The nanobody covered a patch of strands and loops on a bacterial DUF1573 domain-containing protein. Proline, valine and leucine side chains gave part of this surface a nonpolar character, with serine, asparagine and lysine nearby.

Target sequence: MMHFKSTPFTGGIKLVVLIAITLVSNSSFAQNEASNENIGSFTFEEEIIDYGTIQQNDNGLRTFKFTNSGYAPIVISKIKTTCGCTVPYYAKKPILPGESSMINIKYATSRVGRFSKAITVISNADISQKRLQIKGNVISNKTVSLNQ

Starting nanobody sequence: QVQLVETGGGLVQPGGSLRLSCTASGFTVRKYFMNWVRQAPGKGLEWLSGITPDDGDTYYADSVKGRFTISRDNAKNTLYLQMNSLQPDDTAVYFCAKIGVPDDDDDEELSGTIWGQGTQVTVSS

Predicted starting complex, target first:
Amino acid sequence: MMHFKSTPFTGGIKLVVLIAITLVSNSSFAQNEASNENIGSFTFEEEIIDYGTIQQNDNGLRTFKFTNSGYAPIVISKIKTTCGCTVPYYAKKPILPGESSMINIKYATSRVGRFSKAITVISNADISQKRLQIKGNVISNKTVSLNQ
Amino acid sequence: QVQLVETGGGLVQPGGSLRLSCTASGFTVRKYFMNWVRQAPGKGLEWLSGITPDDGDTYYADSVKGRFTISRDNAKNTLYLQMNSLQPDDTAVYFCAKIGVPDDDDDEELSGTIWGQGTQVTVSS
């Protein structure tokens, strides 16, 4: 639960560093909010992709494009999906400030019916568990085969 | 105990070179995204360079590309920053940092960012 306790410092070393930094940082803290910008940030073109209504076995591949709009590299450690989705591609190398990249998601369109699936992008970015969504409705191809 | 200690800062003339070292205790530098960051007087933090776990791919901010080189020595558990062609606006406190990224296994162990205490670099005539 509290594994990422972004408590800036746990343990004695962090206490010592905190004290030293505060003594030196009287003027550094006066830098205000600018000093908080050493972190990556996702800016996605779309955070929800709606497949709309598609036929069974249509192409299930979709792409979430993003830019690192922050000031430090983003490293994606893992992408969590639910049943029916796979993640054929995401960058394993750091995405540098100002760079763009993509995440590919493939939905199993052999599954007929409506769907809504969450995708969680886990990284060192400011929002460390970024939520994306795919949704749509897969309709059956059965009309042709049933009438014959 | 987890610790990063930077050394090698000092006073250098414009055009000069310095090599910074950052020795880690309590974790293995090879397993994490390791970085150099600086803070110039009156400015915010500026990311400079990083080196990836294992394969050791290197990355640089445009402001230092071609002049600075990050490297590591896994046997000594030490990160380096070679700085060439230094100019007065490179004057700053330089920090090494382990960037924490949540992962599958040991999320709570070292998921956060760990900073060294910094070393002063002054470039002045």

Residues are numbered sequentially along each chain, not by an antibody scheme. At the start, the binder's Phe33, Thr52 and Tyr59 gathered around target Pro94, its framework met target Asn38 and Pro73, and its CDR3 loop reached target Ser77, Lys78 and their neighbours. All structures and outcomes described here were computed, and none was checked by experiment. Each mutant was made from, and compared with, the best design so far, called the template.

The first mutant had glutamine in place of Val101, in CDR3, and predicted binding was far weaker. Valine had rested against target Val75 and Ser77, whereas the mutant could not be placed reliably. A long polar side chain probably fitted poorly where a compact nonpolar one had sat.

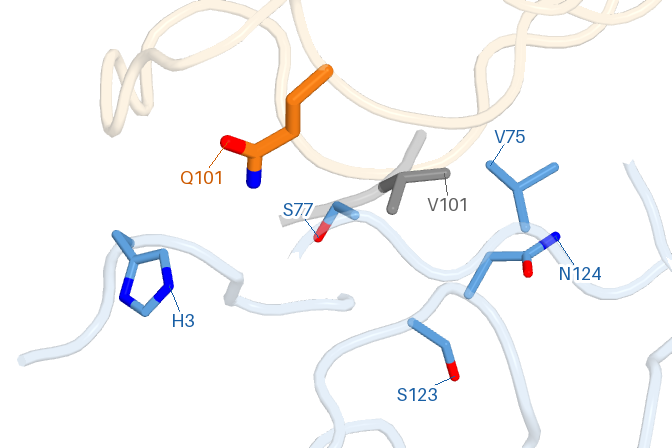
Glutamine (orange) in place of Val101 (gray), overlaid on the earlier pose, with target residues including Val75 and Ser77 in blue. Each close-up shows one of several predicted models, with close polar atoms joined by dashes; the text follows the consensus of the predictions, so the two can differ.

Tyrosine in place of Ser111, also in CDR3, left the modelled interaction about the same. Serine had made no consistent contact; tyrosine lay against target Ser128 in a shifted pose. The added contact brought no clear benefit, and the swap was not kept.

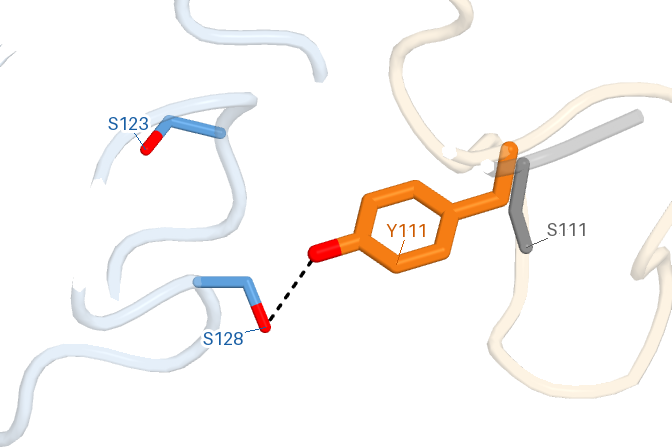
Tyrosine in place of Ser111, in the new pose, with target Ser123 and Ser128.

With lysine in place of Phe33, in CDR1, the nanobody was predicted to bind far worse. The ring had covered target Pro73, Val75 and Pro94, and no dependable pose emerged without it. These nonpolar residues presumably offered nothing to compensate for burying a charge.

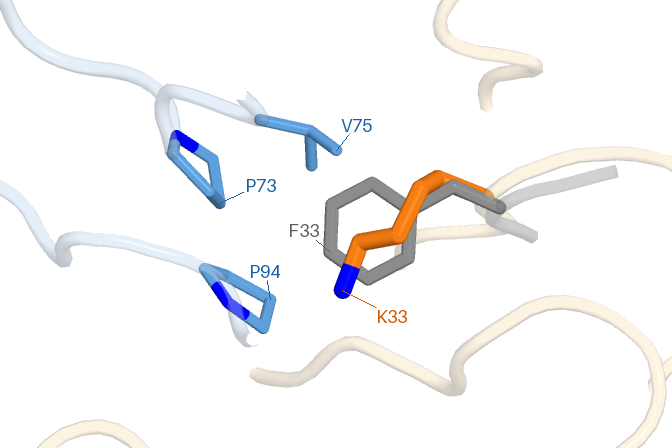
Lysine in place of Phe33, with target Pro73, Val75 and Pro94.

Threonine in place of Ile99, in CDR3, made predicted binding much weaker. Isoleucine had leaned on target Asn124, while the mutant's position was uncertain. Threonine is similarly branched but smaller and more polar, which suggested that nonpolar bulk mattered even beside a polar partner.

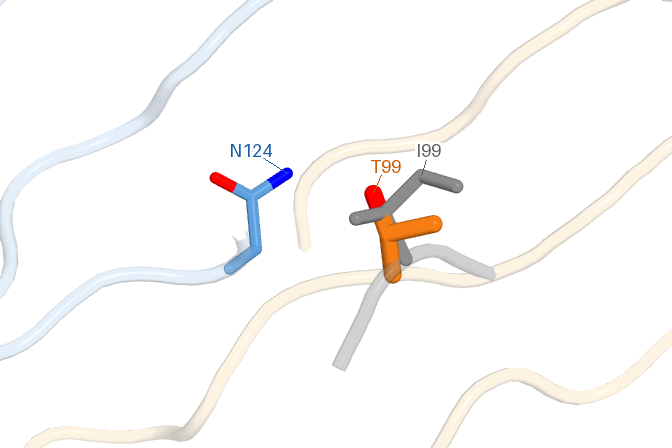
Threonine in place of Ile99, overlaid on the earlier pose, with target Asn124.

The modelled interaction got weaker with asparagine in place of Thr113, late in CDR3. The mutant had no convincing placement, yet threonine had made no lasting contact with the target, so the contacts did not explain the loss.

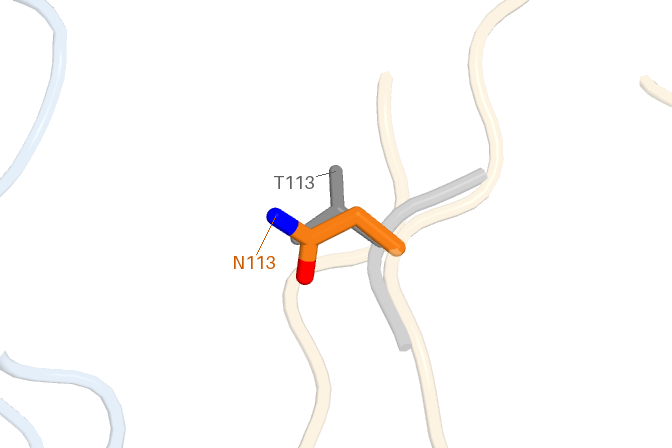
Asparagine in place of Thr113, overlaid on the earlier pose, with no target residue close enough to draw.

Serine in place of Phe33 gave weaker predicted binding. The pose became uncertain, probably because so small a side chain could not replace the ring across target Pro73, Val75 and Pro94.

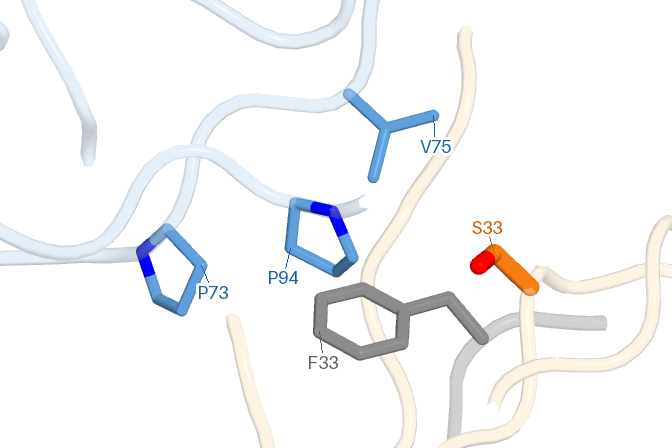
Serine in place of Phe33, with target Pro73, Val75 and Pro94.

A mutant with lysine in place of Tyr59, in CDR2, was predicted to bind much worse. Tyrosine had lain against target Pro94 and Leu96, and lysine yielded no trustworthy arrangement. A flexible, charged chain was likely a poor substitute for a broad ring on these nonpolar residues.

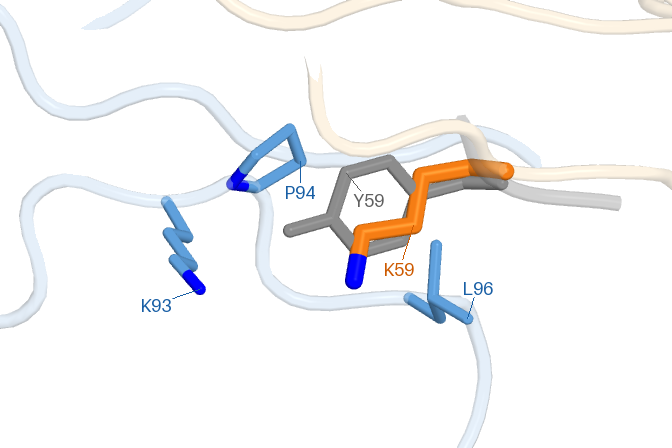
Lysine in place of Tyr59, with target Lys93, Pro94 and Leu96.

With aspartate in place of Phe33, the modelled interaction got far weaker. The ring's contacts with target Pro73, Val75 and Pro94 gave way to an unresolved pose. A short carboxylate is costly to remove from water and would have covered little of this patch.

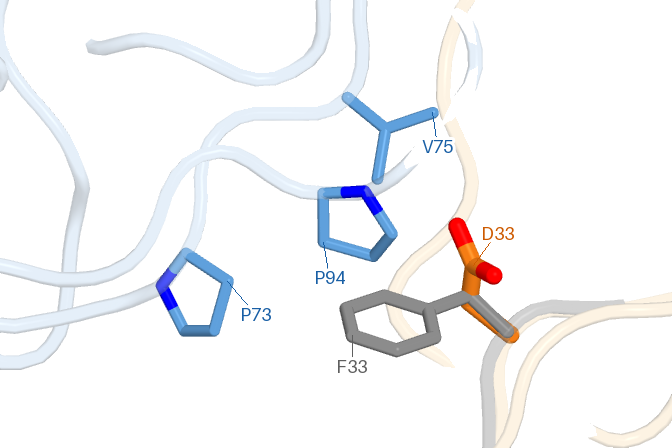
Aspartate in place of Phe33, overlaid on the earlier pose, with target Pro73, Val75 and Pro94.

Asparagine in place of Asp107, in CDR3, left predicted binding essentially unchanged. Neither side chain engaged the target consistently. The pose shifted and the backbone hydrogen bond from binder Pro102 to target Ser77 disappeared, suggesting that this bond was dispensable. The template stayed as it was.

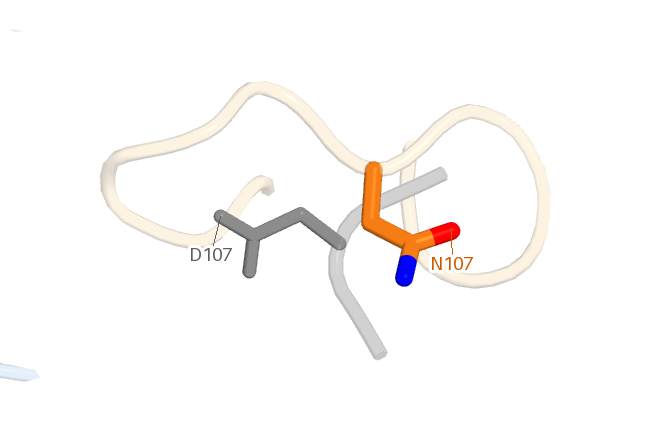
Asparagine in place of Asp107, in the new pose, with no target residue close enough to draw.

Predicted binding was far weaker with arginine in place of Tyr59. No credible pose replaced the one in which tyrosine met target Pro94 and Leu96. Despite its flat end group, arginine apparently suited this nonpolar spot no better than lysine.

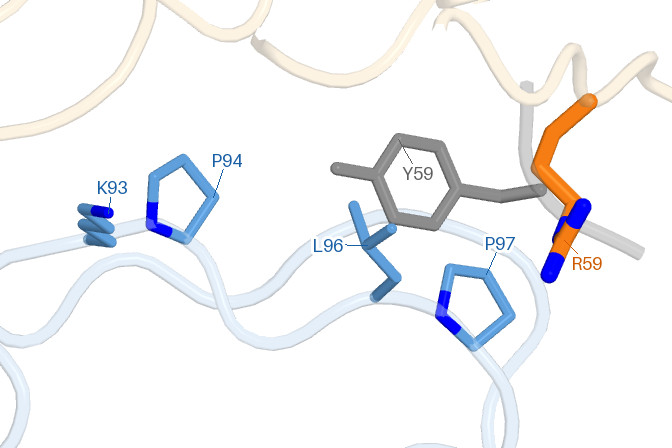
Arginine in place of Tyr59, with target Lys93, Pro94, Leu96 and Pro97.

Serine in place of Thr52, in CDR2, made the modelled interaction much weaker. Threonine had touched target Pro94, and the mutant could not be positioned with confidence. The swap removed only a methyl group, which may have filled a small space beside the proline.

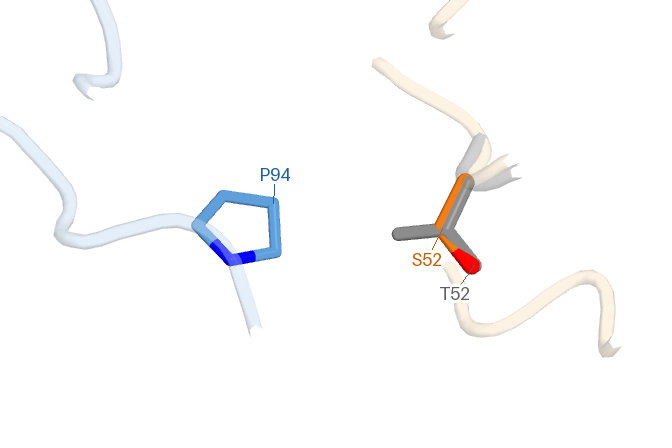
Serine in place of Thr52, overlaid on the earlier pose, with target Pro94.

Leucine in place of Phe33 produced a mutant predicted to bind far worse. Although nonpolar, leucine did not preserve a reliable fit on target Pro73, Val75 and Pro94. Together, the swaps here pointed to a need for the ring's size and flat shape, though the contacts did not explain why serine cost least.

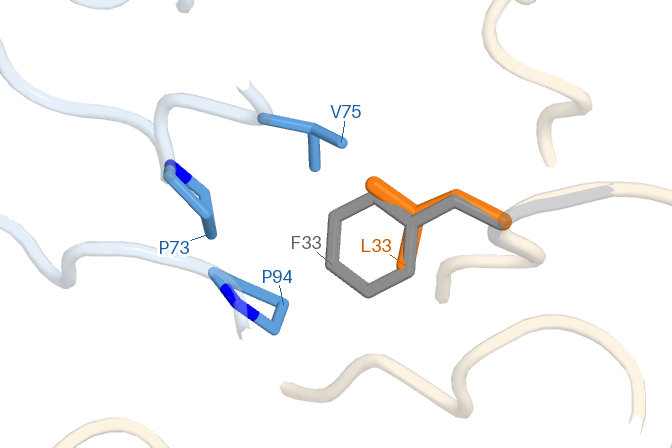
Leucine in place of Phe33, overlaid on the earlier pose, with target Pro73, Val75 and Pro94.

With proline in place of Asp104, in CDR3, predicted binding was stronger. Aspartate had lain against target Lys78 and formed a salt bridge with it; proline instead met target Gln129 in a shifted pose. Proline restricts the backbone and may have favored a better-fitting loop shape. This mutant became the template.

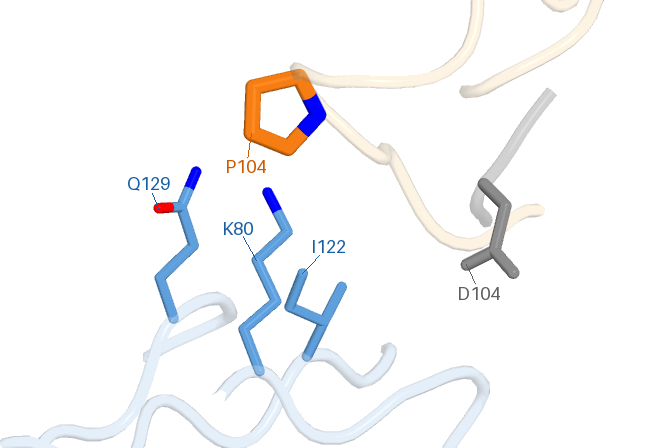
Proline in place of Asp104, in the new pose, with target Lys80, Ile122 and Gln129.

Leucine in place of Glu109, further along CDR3, made the modelled interaction stronger. The pose moved again, but neither residue held a steady contact that explained the gain. Removing a charge may have eased repulsion within this acidic loop. The swap joined Pro104 in the template.

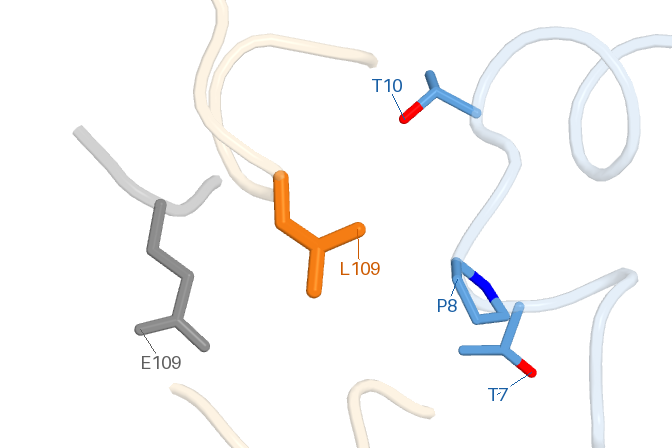
Leucine in place of Glu109, in the new pose, with target Thr7, Pro8 and Thr10.

Lysine in place of Tyr59 was tried on this template, and the mutant was predicted to bind far worse. Where tyrosine had covered target Pro94 and Leu96, lysine only grazed target Lys92 in a different pose. The CDR3 swaps had apparently not relieved the need for the ring.

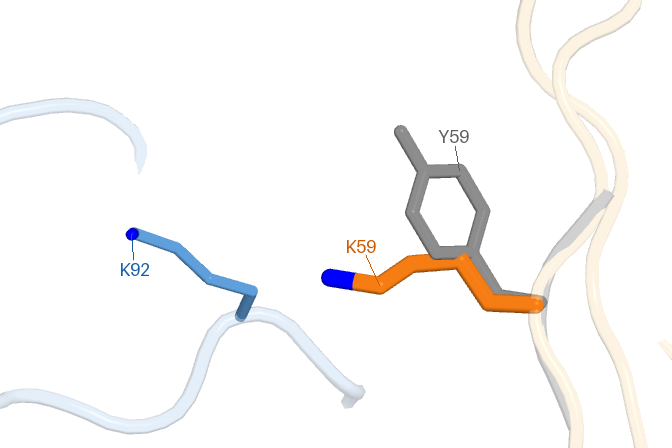
Lysine in place of Tyr59, in the new pose, with target Lys92.

A mutant with arginine in place of Gly112, in CDR3, was predicted to bind better. Neither residue contacted the target persistently, and binder Val101 lost a contact it had by then made with target Asn124, so the contacts left the gain unexplained. Replacing a flexible glycine might have steadied the loop. The swap was carried into the template.

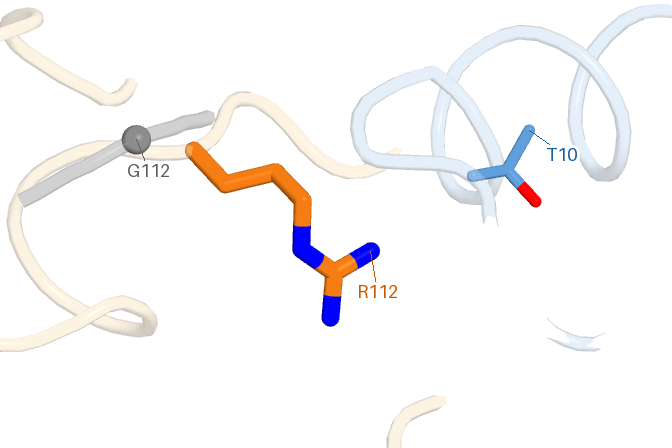
Arginine in place of Gly112, with target Thr10.

With leucine in place of Pro102, in CDR3, predicted binding was much weaker. Proline had sat against target Ser128 in the template, whereas leucine merely brushed target Ile122. The proline ring probably helped to shape the loop as well as supplying a contact.

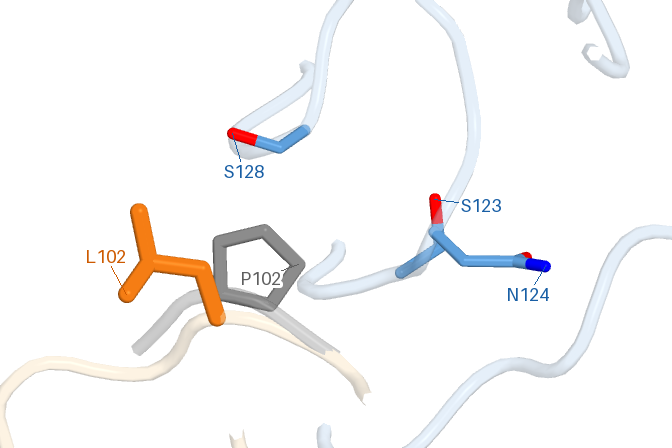
Leucine in place of Pro102, with target Ser123, Asn124 and Ser128.

The best design combined proline in place of Asp104, leucine in place of Glu109 and arginine in place of Gly112. It was predicted to bind far better than the starting nanobody, and its interface was modelled with confidence.

Final sequence: QVQLVETGGGLVQPGGSLRLSCTASGFTVRKYFMNWVRQAPGKGLEWLSGITPDDGDTYYADSVKGRFTISRDNAKNTLYLQMNSLQPDDTAVYFCAKIGVPDPDDDELLSRTIWGQGTQVTVSS

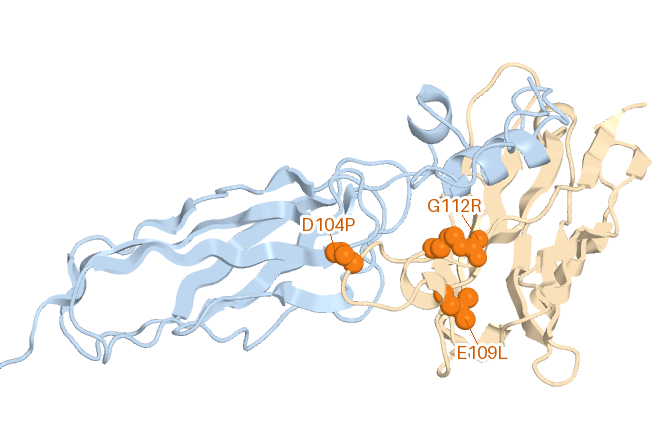
The final complex, with the target pale blue, the binder pale orange and the swapped side chains as orange spheres.

Against this target, the predictions favored aromatic rings at binder positions 33 and 59, with threonine at 52, over the nonpolar patch of target Pro73, Val75, Pro94 and Leu96. In CDR3 they favored branched nonpolar residues and a rigid proline: Ile99 on target Asn124, Val101 on target Ser77, Ile122 and Ser123, and Pro102 on target Ser128.

Other contacts in the final model were never probed by a swap. In the framework, Val37 met target Asn38, while Trp47 lay on target Ala72 and Pro73 and shared a backbone hydrogen bond with target Glu37. Acidic CDR3 residues formed salt bridges with the target's lysines: Asp103 with Lys78 and Lys80, Asp105 with Lys80, and Asp106 with Lys78.

The predictions disfavored charge on the nonpolar patch, smaller or more polar replacements for the close-fitting side chains, leucine at binder position 102 and asparagine at 113. They favored keeping that core intact and adjusting the rest of CDR3, with proline at 104, leucine at 109 and arginine at 112.